Interviewer: The target is a bacterial DUF86 domain-containing protein, and the binder is a 65-residue minibinder. Here are the two sequences.
Target: MSKHDYRVTLRQIEEYAGRAQEICAGKTLDELVGDWQATLALERALEILGEAVKRLPNDLRNRYTQVEWRAIAGMRDRLIHGYDSIKHEILWNAVHEQLPTLQVTIQQMLDDLESDDTR
Starting binder: QPLTSAERTYLFYAGMFELYKKDVDDGDDDDDDDDGTLGYTPEENAEYFKDKADQYLKAVIAENQ

Predicted starting complex, target first:
Amino acid sequence: MSKHDYRVTLRQIEEYAGRAQEICAGKTLDELVGDWQATLALERALEILGEAVKRLPNDLRNRYTQVEWRAIAGMRDRLIHGYDSIKHEILWNAVHEQLPTLQVTIQQMLDDLESDDTR
Amino acid sequence: QPLTSAERTYLFYAGMFELYKKDVDDGDDDDDDDDGTLGYTPEENAEYFKDKADQYLKAVIAENQ
């Protein structure tokens, strides 16, 4: 495996989690679903977010089990599958119930990497 | 009435379960080169999302007591 700096991937997760939350901010579910530009942006932000999650090593994800990594990756998998359209309420619920813990945890992971930087 | 955190969490997992269950029932061959499922089969993911949905359904029922 390449010795790539996981900080880049973690910052991408942080960035796109923030964008997904901004897209939903101040909206009801009905307002989101009725805004086709916002729904496309949300879909793309969550696709990028979930792709970045799967690039993290499994051992790294397993150290931070407060995040439901499997749920986030599964959501991205369904977004790109193309078999059926994912319901936007599923994405909206994920933004509200999954992403806040993810963002806090990503910052913790970045802080932990700084502390371990003596290797 | 706004949905509670437990209700939203339940709906997320139940929705994901239905998406994976449909894939399992259809027998769809997922040729995606991405490891988007983190090494889990559609059957394993359907079970995971169902178990999570059941967990949060109990929480929803309890908050309506």
């Amino acid at each position: 495996m390449s010795k790539h700096d996981y900080r880049v991937t973690l910052r991408q997760i942080e960035e796109y989690a923030g964008r997904a939350q901004e897209i939903c901010a101040g909206k009801t579910l009905d307002e989101l679903v009725g805004d086709w530009q916002a729904t496309l942006a949300l879909e793309r932000a969550l696709e990028i977010l979930g792709e970045a999650v799967k690039r993290l090593p499994n051992d790294l994800r397993n150290r931070y089990t407060q995040v439901e990594w499997r749920a986030i990756a599964g959501m991205r998998d369904r977004l790109i599958h193309g078999y059926d359209s994912i319901k936007h309420e599923i994405l909206w619920n994920a933004v509200h119930e999954q992403l806040p813990t993810l963002q806090v945890t990503i910052q913790q992971m970045l802080d932990d990497l700084e502390s371990d930087d003596t290797r | 009435q706004p949905l509670t955190s437990a209700e939203r969490t339940y709906l997320f997992y139940a929705g994901m379960f239905e998406l994976y269950k449909k894939d399992v029932d259809d027998g769809d061959d997922d040729d995606d080169d991405d490891d988007g499922t983190l090494g889990y089969t559609p059957e394993e993911n359907a079970e995971y999302f169902k178990d999570k949905a059941d967990q949060y359904l109990k929480a929803v029922i309890a908050e309506n007591q």
Where do they meet?

Designer: Mostly on target helices. The binder's helix 1 runs past A71, G74, R78, I90, A94 and E97 of the target, with L19 reaching I86 in a loop. A long acidic loop follows, and L38 near its end touches K54, R61 and A73. Helix 2 then comes down beside E68, R70 and A71. Structures and outcomes alike are computed here, not measured, so whether any of these designs really binds is unknown.

Interviewer: The first round pairs L11F in helix 1 with Y48E in helix 2. What do the old residues do?

Designer: L11 only grazes the target's N93. Y48 does more: it hydrogen-bonds to E68 and lies against R70 and A71. The double mutant is predicted to bind worse, so the parent sequence stays as it is. F11 still makes only slight contact, now with E89 and N93, while E48 keeps R70 alone. Losing the aromatic ring at 48 may be part of the cost, but the two mutations aren't separated.

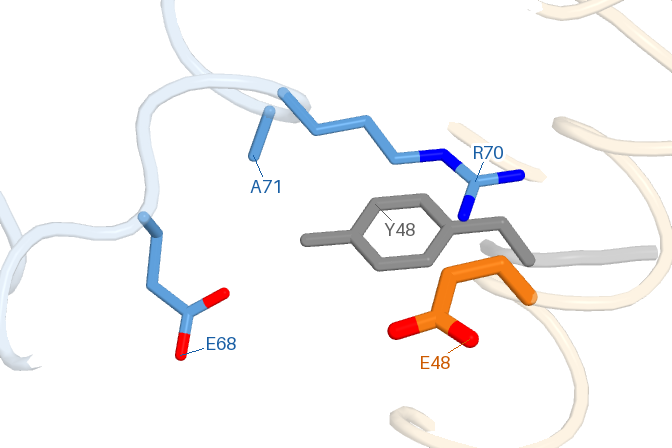
Close-up of Y48E, with the old side chain in gray, the new one in orange, and target residues E68, R70 and A71 in blue. Here and below, any dashes link polar atoms that lie close in one sampled model; some don't hold up in repeat predictions, and the text doesn't count them.

Interviewer: Next come M16G in helix 1 and K52H in helix 2. What is at stake?

Designer: M16 is a greasy side chain touching G74, M75, R78 and I90 of the target. K52 forms a salt bridge with E68. With both replaced, the design is predicted to bind far more weakly, and the parent sequence is kept. The model finds no reliable placement for the new side chains, so there are no new contacts to read. Glycine has no side chain to fill methionine's space, which probably hurts, though K52H could contribute too.

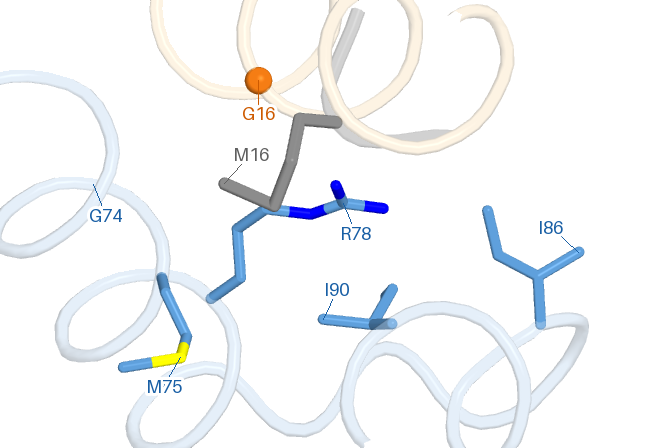
Close-up of M16G, with target residues G74, M75, R78, I86 and I90.

Interviewer: K52 is mutated again, this time to alanine, alongside L38I in the loop. How does that go?

Designer: L38 sits against K54, R61 and A73, and K52 still pairs with E68. This variant is a poorer predicted binder than the parent sequence, which carries on unchanged. I38 has only a faint contact with R61, and A52 has no steady partner. Alanine carries no charge to answer E68, and the leucine contacts shrink as well, so either change could be responsible.

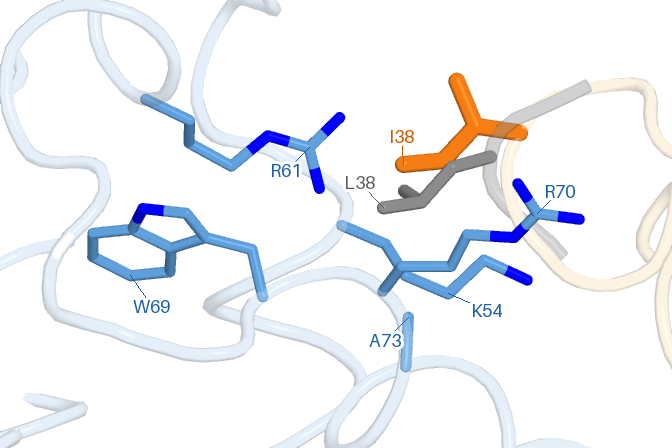
Close-up of L38I, with target residues K54, R61, W69, R70 and A73.

Interviewer: Now a single mutation, Y48W. The tyrosine has that hydrogen bond to E68, so what does tryptophan do?

Designer: It gives up the hydrogen bond but keeps an aromatic ring beside R70 and A71. The prediction is better binding, and W48 joins the parent sequence. The new side chain rests on E68, R70 and A71 together. A plausible reading is that the larger ring's contact surface makes up for the lost hydrogen bond.

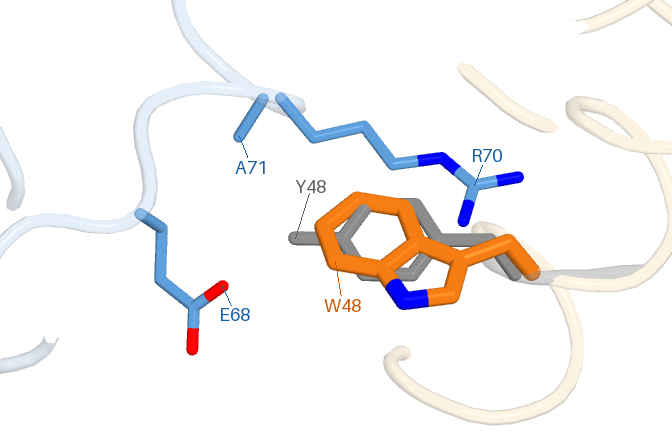
Close-up of Y48W, with target residues E68, R70 and A71.

Interviewer: The next round is L19F, in helix 1. It swaps one hydrophobic residue for another.

Designer: L19 touches R78, S85, I86 and I90 of the target. Phenylalanine there is predicted to bind far worse, so L19 stays. F19 turns up against D77, R78 and H81 instead, losing both isoleucines. The bulkier ring probably doesn't fit where leucine does, and it ends up among more polar neighbors.

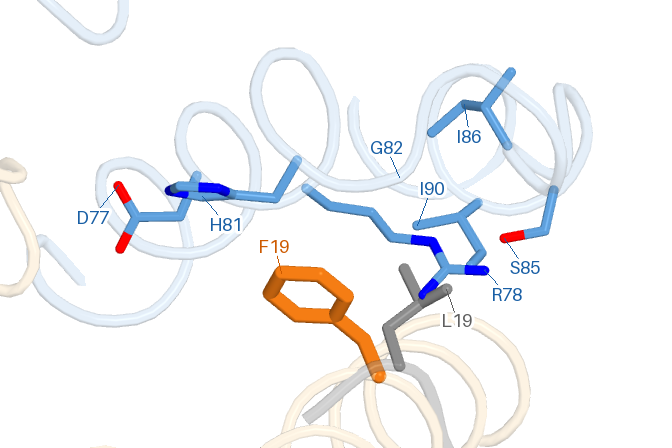
Close-up of L19F, with target residues D77, R78, H81, G82, S85, I86 and I90.

Interviewer: Back to helix 2 for W48K. Could a lysine pair with E68?

Designer: It could in principle, since W48 lies on E68, R70 and A71. But the mutant is predicted to bind far more weakly, and the parent sequence keeps its tryptophan. K48 shows no contact with E68 and sits close to R70, another positive charge. Repulsion there, plus the loss of the ring, is the likely reason.

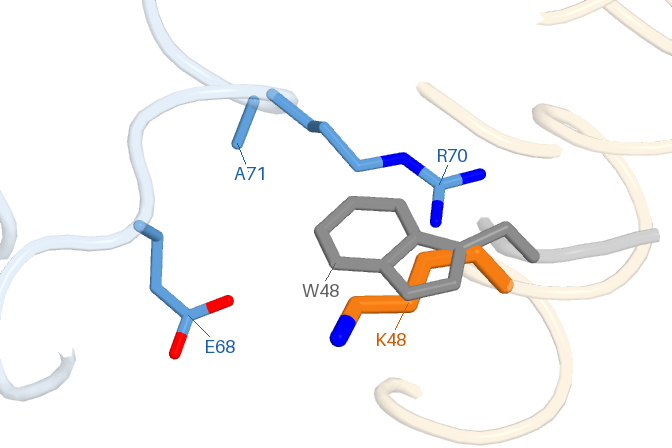
Close-up of W48K, with target residues E68, R70 and A71.

Interviewer: Then two acidic loop residues change at once, D28T and D34F. What do the aspartates hold?

Designer: D28 hydrogen-bonds to H81, and D34 has salt bridges with K54 and R76. Even so, the variant is predicted to bind about as well as the parent sequence, which isn't replaced. T28 finds no steady contact and F34 only brushes H81. Perhaps these loop contacts count for little in the model, though two opposite effects could also cancel.

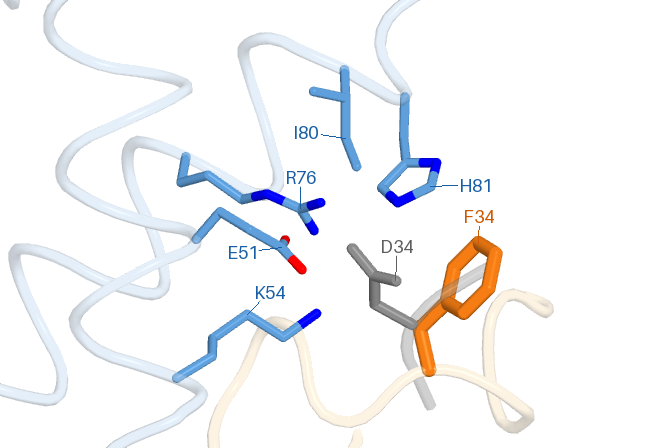
Close-up of D34F, with target residues E51, K54, R76, I80 and H81.

Interviewer: R8Y in helix 1 comes with E44A in helix 2. Which old contacts are involved?

Designer: R8 lies along N93 and E97 and forms a salt bridge with E97. E44 hydrogen-bonds to R70 through its own backbone. The pair is predicted to bind far worse, and both old residues stay. Y8 keeps N93 but loses E97, while A44 keeps its backbone hydrogen bond. That points toward the lost charge pair at position 8, without proving it.

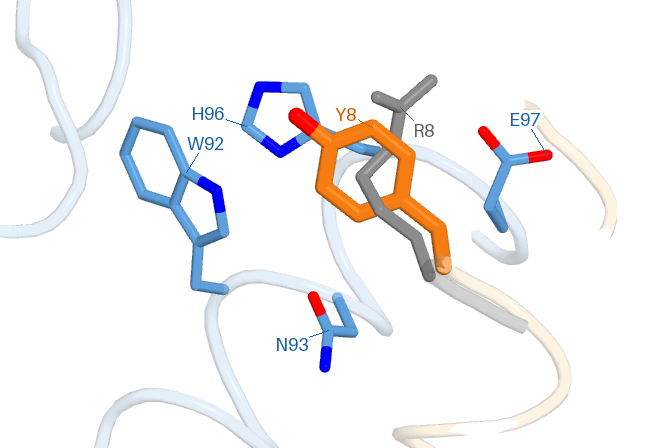
Close-up of R8Y, with target residues W92, N93, H96 and E97.

Interviewer: Y20W is another tyrosine-to-tryptophan mutation, this one in helix 1. What does Y20 do?

Designer: It hydrogen-bonds to the backbone of G74 and to D77, and rests against G74 and R78. Tryptophan is predicted to bind about equally well, so the parent sequence keeps Y20. W20 retains the bond to G74's backbone and swaps the one to D77 for packing against it. The two aromatics seem interchangeable here.

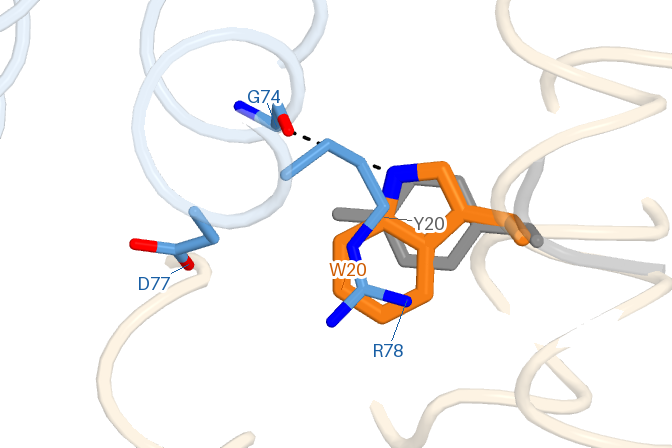
Close-up of Y20W, with target residues G74, D77 and R78.

Interviewer: Position 28 returns alone, as D28E. The charge is the same, but the side chain is longer.

Designer: D28's partner is H81, through a hydrogen bond. The change leaves predicted binding essentially level, and D28 remains in the parent sequence. E28 leaves H81 and lies against Y83 instead. One modest contact seems to stand in for another.

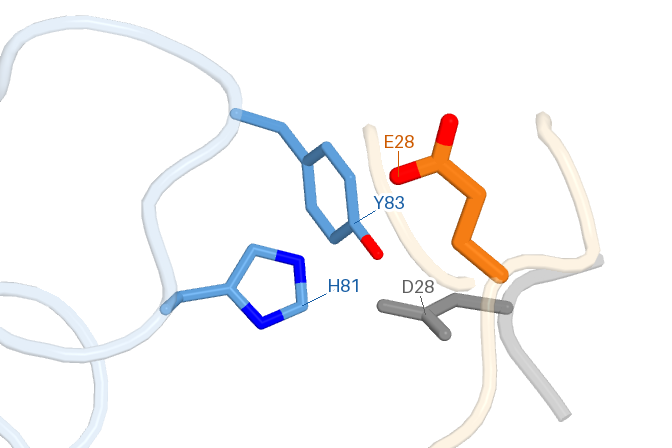
Close-up of D28E, with target residues H81 and Y83.

Interviewer: S5A and F12H, both in helix 1, make up the next round. What do they replace?

Designer: S5 hydrogen-bonds to E97. F12 is buried against A71, I90 and A94. Together the mutations make a far poorer predicted binder, so neither is adopted. A5 hardly meets E97. H12 keeps I90 and A94, and gains hydrogen bonds to Q98 and to the backbone of I90, but loses A71. A more polar ring probably suits this greasy patch less, though S5A may share the blame.

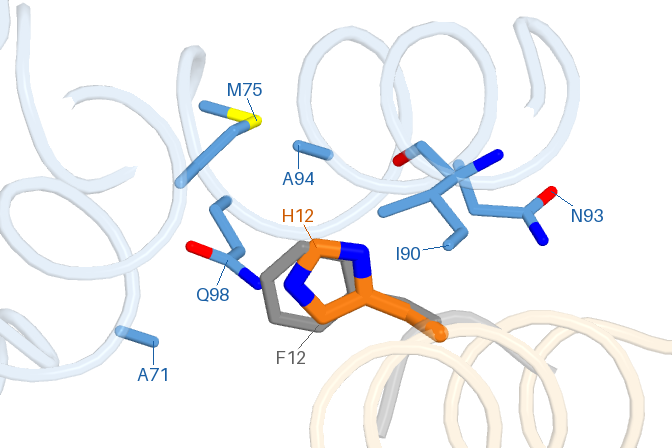
Close-up of F12H, with target residues A71, M75, I90, N93, A94 and Q98.

Interviewer: F12 changes again, to valine, with D23Y further along the helix. Valine is at least hydrophobic.

Designer: Yes, but much smaller than the phenylalanine touching A71, I90 and A94. D23, meanwhile, has a salt bridge with R78 and a hydrogen bond to H81. The double mutant is predicted to bind far more weakly, and the parent sequence stands. V12 reaches only N93 and A94, and Y23 keeps H81 but not R78. Valine's small size is a likely factor, yet D23Y isn't tested apart from it.

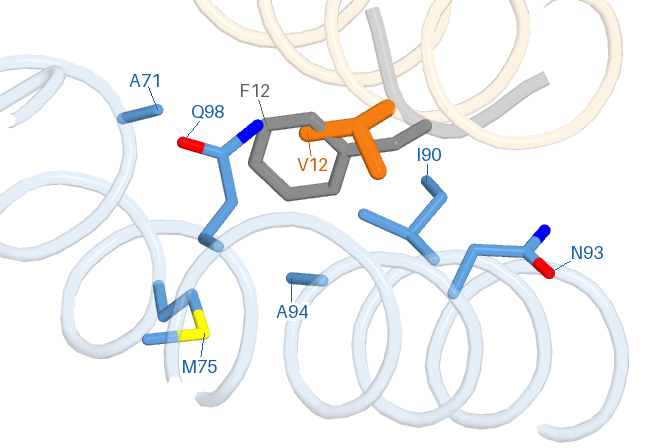
Close-up of F12V, with target residues A71, M75, I90, N93, A94 and Q98.

Interviewer: What about two glutamines side by side, F12Q and Y13Q?

Designer: They replace F12's contacts with A71, I90 and A94, and Y13's contact with A71. Predicted binding drops far below that of the parent sequence, which keeps both aromatics. The model gives no trustworthy pose for either glutamine. Putting polar side chains in place of two rings on a mostly hydrophobic patch is the probable trouble.

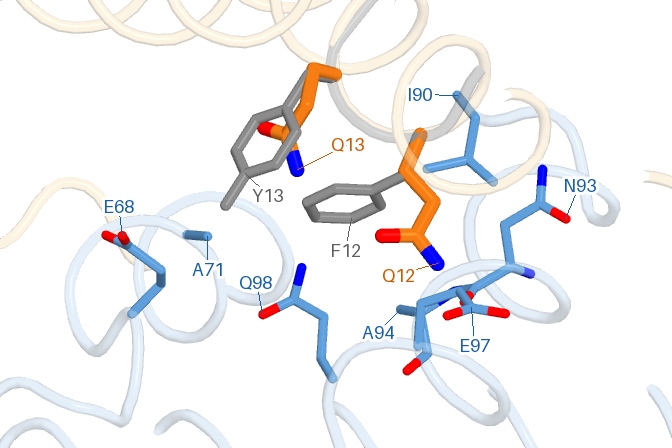
Close-up of F12Q and Y13Q laid onto the earlier design's pose, with target residues E68, A71, I90, N93, A94, E97 and Q98.

Interviewer: F12L tests position 12 by itself. Is leucine close enough?

Designer: It keeps the hydrophobic character of F12, which touches A71, I90 and A94. Still, it is predicted to bind worse, so F12 stays. L12 holds I90 and A94 and adds Q98, but loses A71. With nothing else mutated, this suggests that greasiness alone doesn't replace the ring.

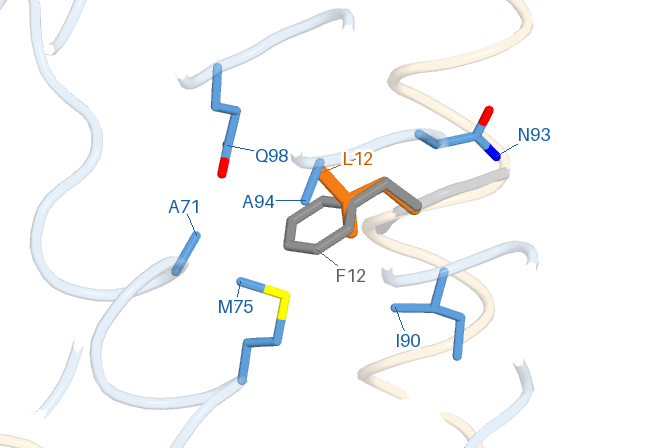
Close-up of F12L, with target residues A71, M75, I90, N93, A94 and Q98.

Interviewer: Then F12Y keeps the ring, and W48Y restores the original tyrosine in helix 2. Does the pair hold up?

Designer: F12 touches A71, I90 and A94, and W48 covers E68, R70 and A71. The pair is predicted to bind far worse, and the parent sequence is unchanged. Y12 actually keeps all of F12's partners, adding Q98 and a hydrogen bond to A71's backbone, while Y48 regains its bond to E68. The contacts don't explain the drop. An added hydroxyl in a greasy spot is one possible cause.

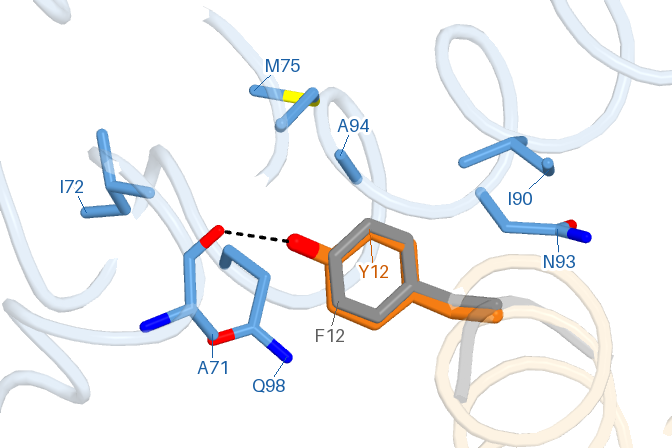
Close-up of F12Y, with target residues A71, I72, M75, I90, N93, A94 and Q98.

Interviewer: W48Y appears again, now with G36N in the loop. What does G36 contribute?

Designer: Its backbone hydrogen-bonds to K54, while W48 has the same three neighbors as before. This time predicted binding is about the same as the parent sequence's, and G36 and W48 both stay. N36 has no steady contact, and Y48 again hydrogen-bonds to E68. Tyrosine looks tolerable at 48 in this pairing, though G36N could be masking a small cost.

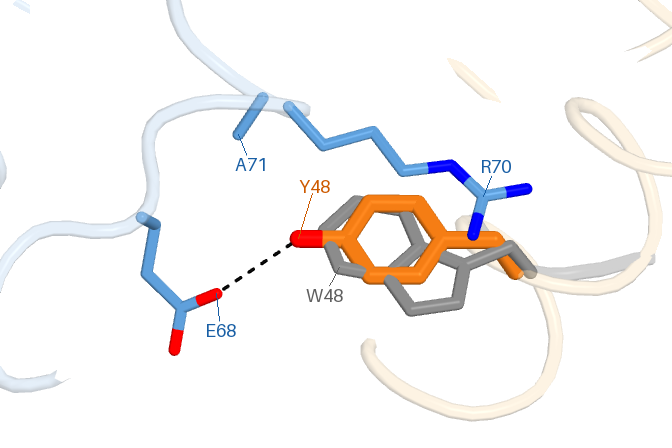
Close-up of W48Y, with target residues E68, R70 and A71.

Interviewer: Y20D puts an acid where the aromatic ring sits. Could it use R78?

Designer: It does. Y20 has its hydrogen bonds to D77 and G74's backbone, plus packing on G74 and R78. The mutant is nonetheless a poorer predicted binder, and Y20 stays. D20 forms a salt bridge with R78, but D23 loses its own. One charge pair seems merely to replace another, while the ring's contacts vanish.

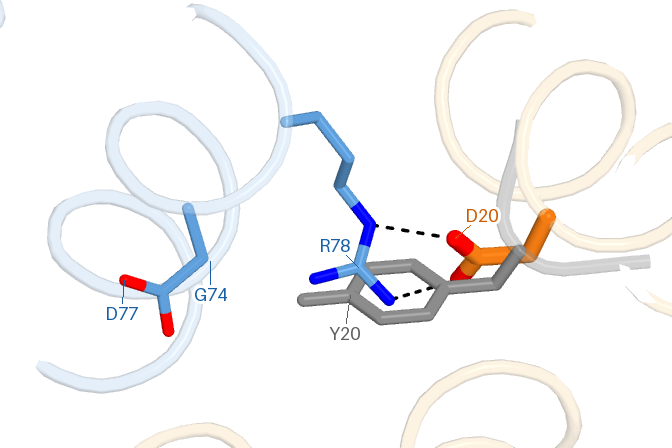
Close-up of Y20D, with target residues G74, D77 and R78.

Interviewer: Next, D23A in helix 1 and Y40G in the loop both remove side chains that touch the target. What goes?

Designer: D23 has its salt bridge with R78 and its hydrogen bond to H81, and Y40 lies on R70. The double mutant is predicted to bind better, and both mutations enter the parent sequence. A23 and G40 barely meet R78 and R70. Elsewhere, Y20 now also packs on D77 and F49 on G74. Those gains may help, but the contacts don't settle why, or which mutation matters.

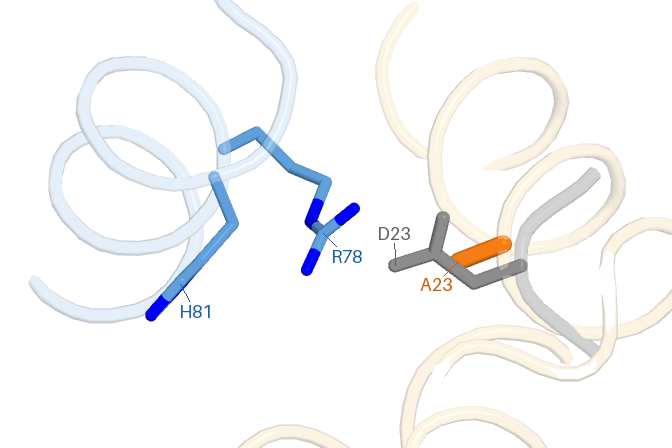
Close-up of D23A, with target residues R78 and H81.

Interviewer: With that new background, Y20W is tried again. Does the answer change?

Designer: Y20 now packs on G74, D77 and R78, with its hydrogen bonds to D77 and G74's backbone. Tryptophan again comes out level in predicted binding, so Y20 is retained. W20 loses only the bond to D77, although M16 gives up G74 and R78. Either aromatic appears to serve.

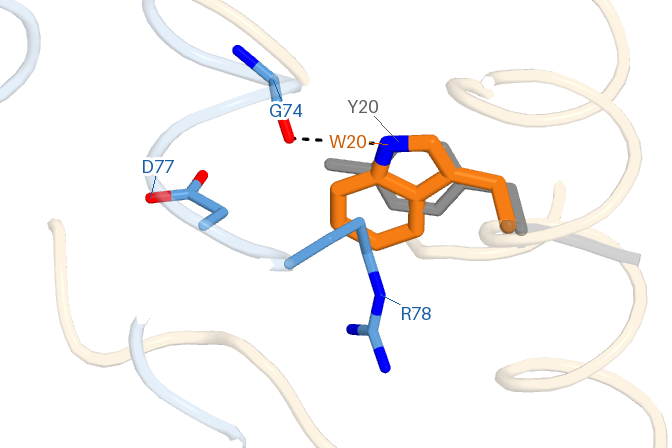
Close-up of Y20W in the newer parent sequence, with target residues G74, D77 and R78.

Interviewer: So which design ends up ahead?

Designer: The one carrying Y48W, D23A and Y40G. It is predicted to bind better than the starting design, with a confidently modelled interface.
Final binder: QPLTSAERTYLFYAGMFELYKKAVDDGDDDDDDDDGTLGGTPEENAEWFKDKADQYLKAVIAENQ

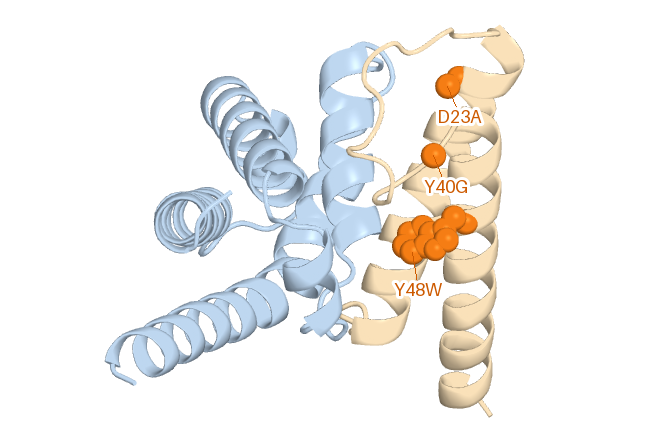
The whole final complex, with the target in pale blue, the binder in pale orange, and the side chains that differ from the start as orange spheres.

Interviewer: What does this target want from a binder?

Designer: The predictions favor a hydrophobic face on helix 1. Position 12 wants phenylalanine against A71, I90 and A94: leucine alone does worse, and histidine, valine, glutamine and tyrosine all appear in losing pairs. Position 19 wants leucine for I86 and I90, not a bulkier phenylalanine. M16 probably matters too, though its glycine test includes K52H.

Position 20 wants an aromatic, either tyrosine or tryptophan, near G74, D77 and R78, and not an aspartate. Position 48 also favors an aromatic beside R70 and A71. Tryptophan has the edge, tyrosine may be close, and a lysine facing R70 is one to avoid.

Charge pairing looks useful at the edges: arginine at 8 for E97, lysine at 52 for E68. Both cases rest on paired mutations, so they are tentative. The acidic loop seems more forgiving, since changes at 28 and 34 cost little. And a visible contact isn't always worth keeping: dropping D23 and Y40 together is predicted to help, even though a salt bridge goes with them.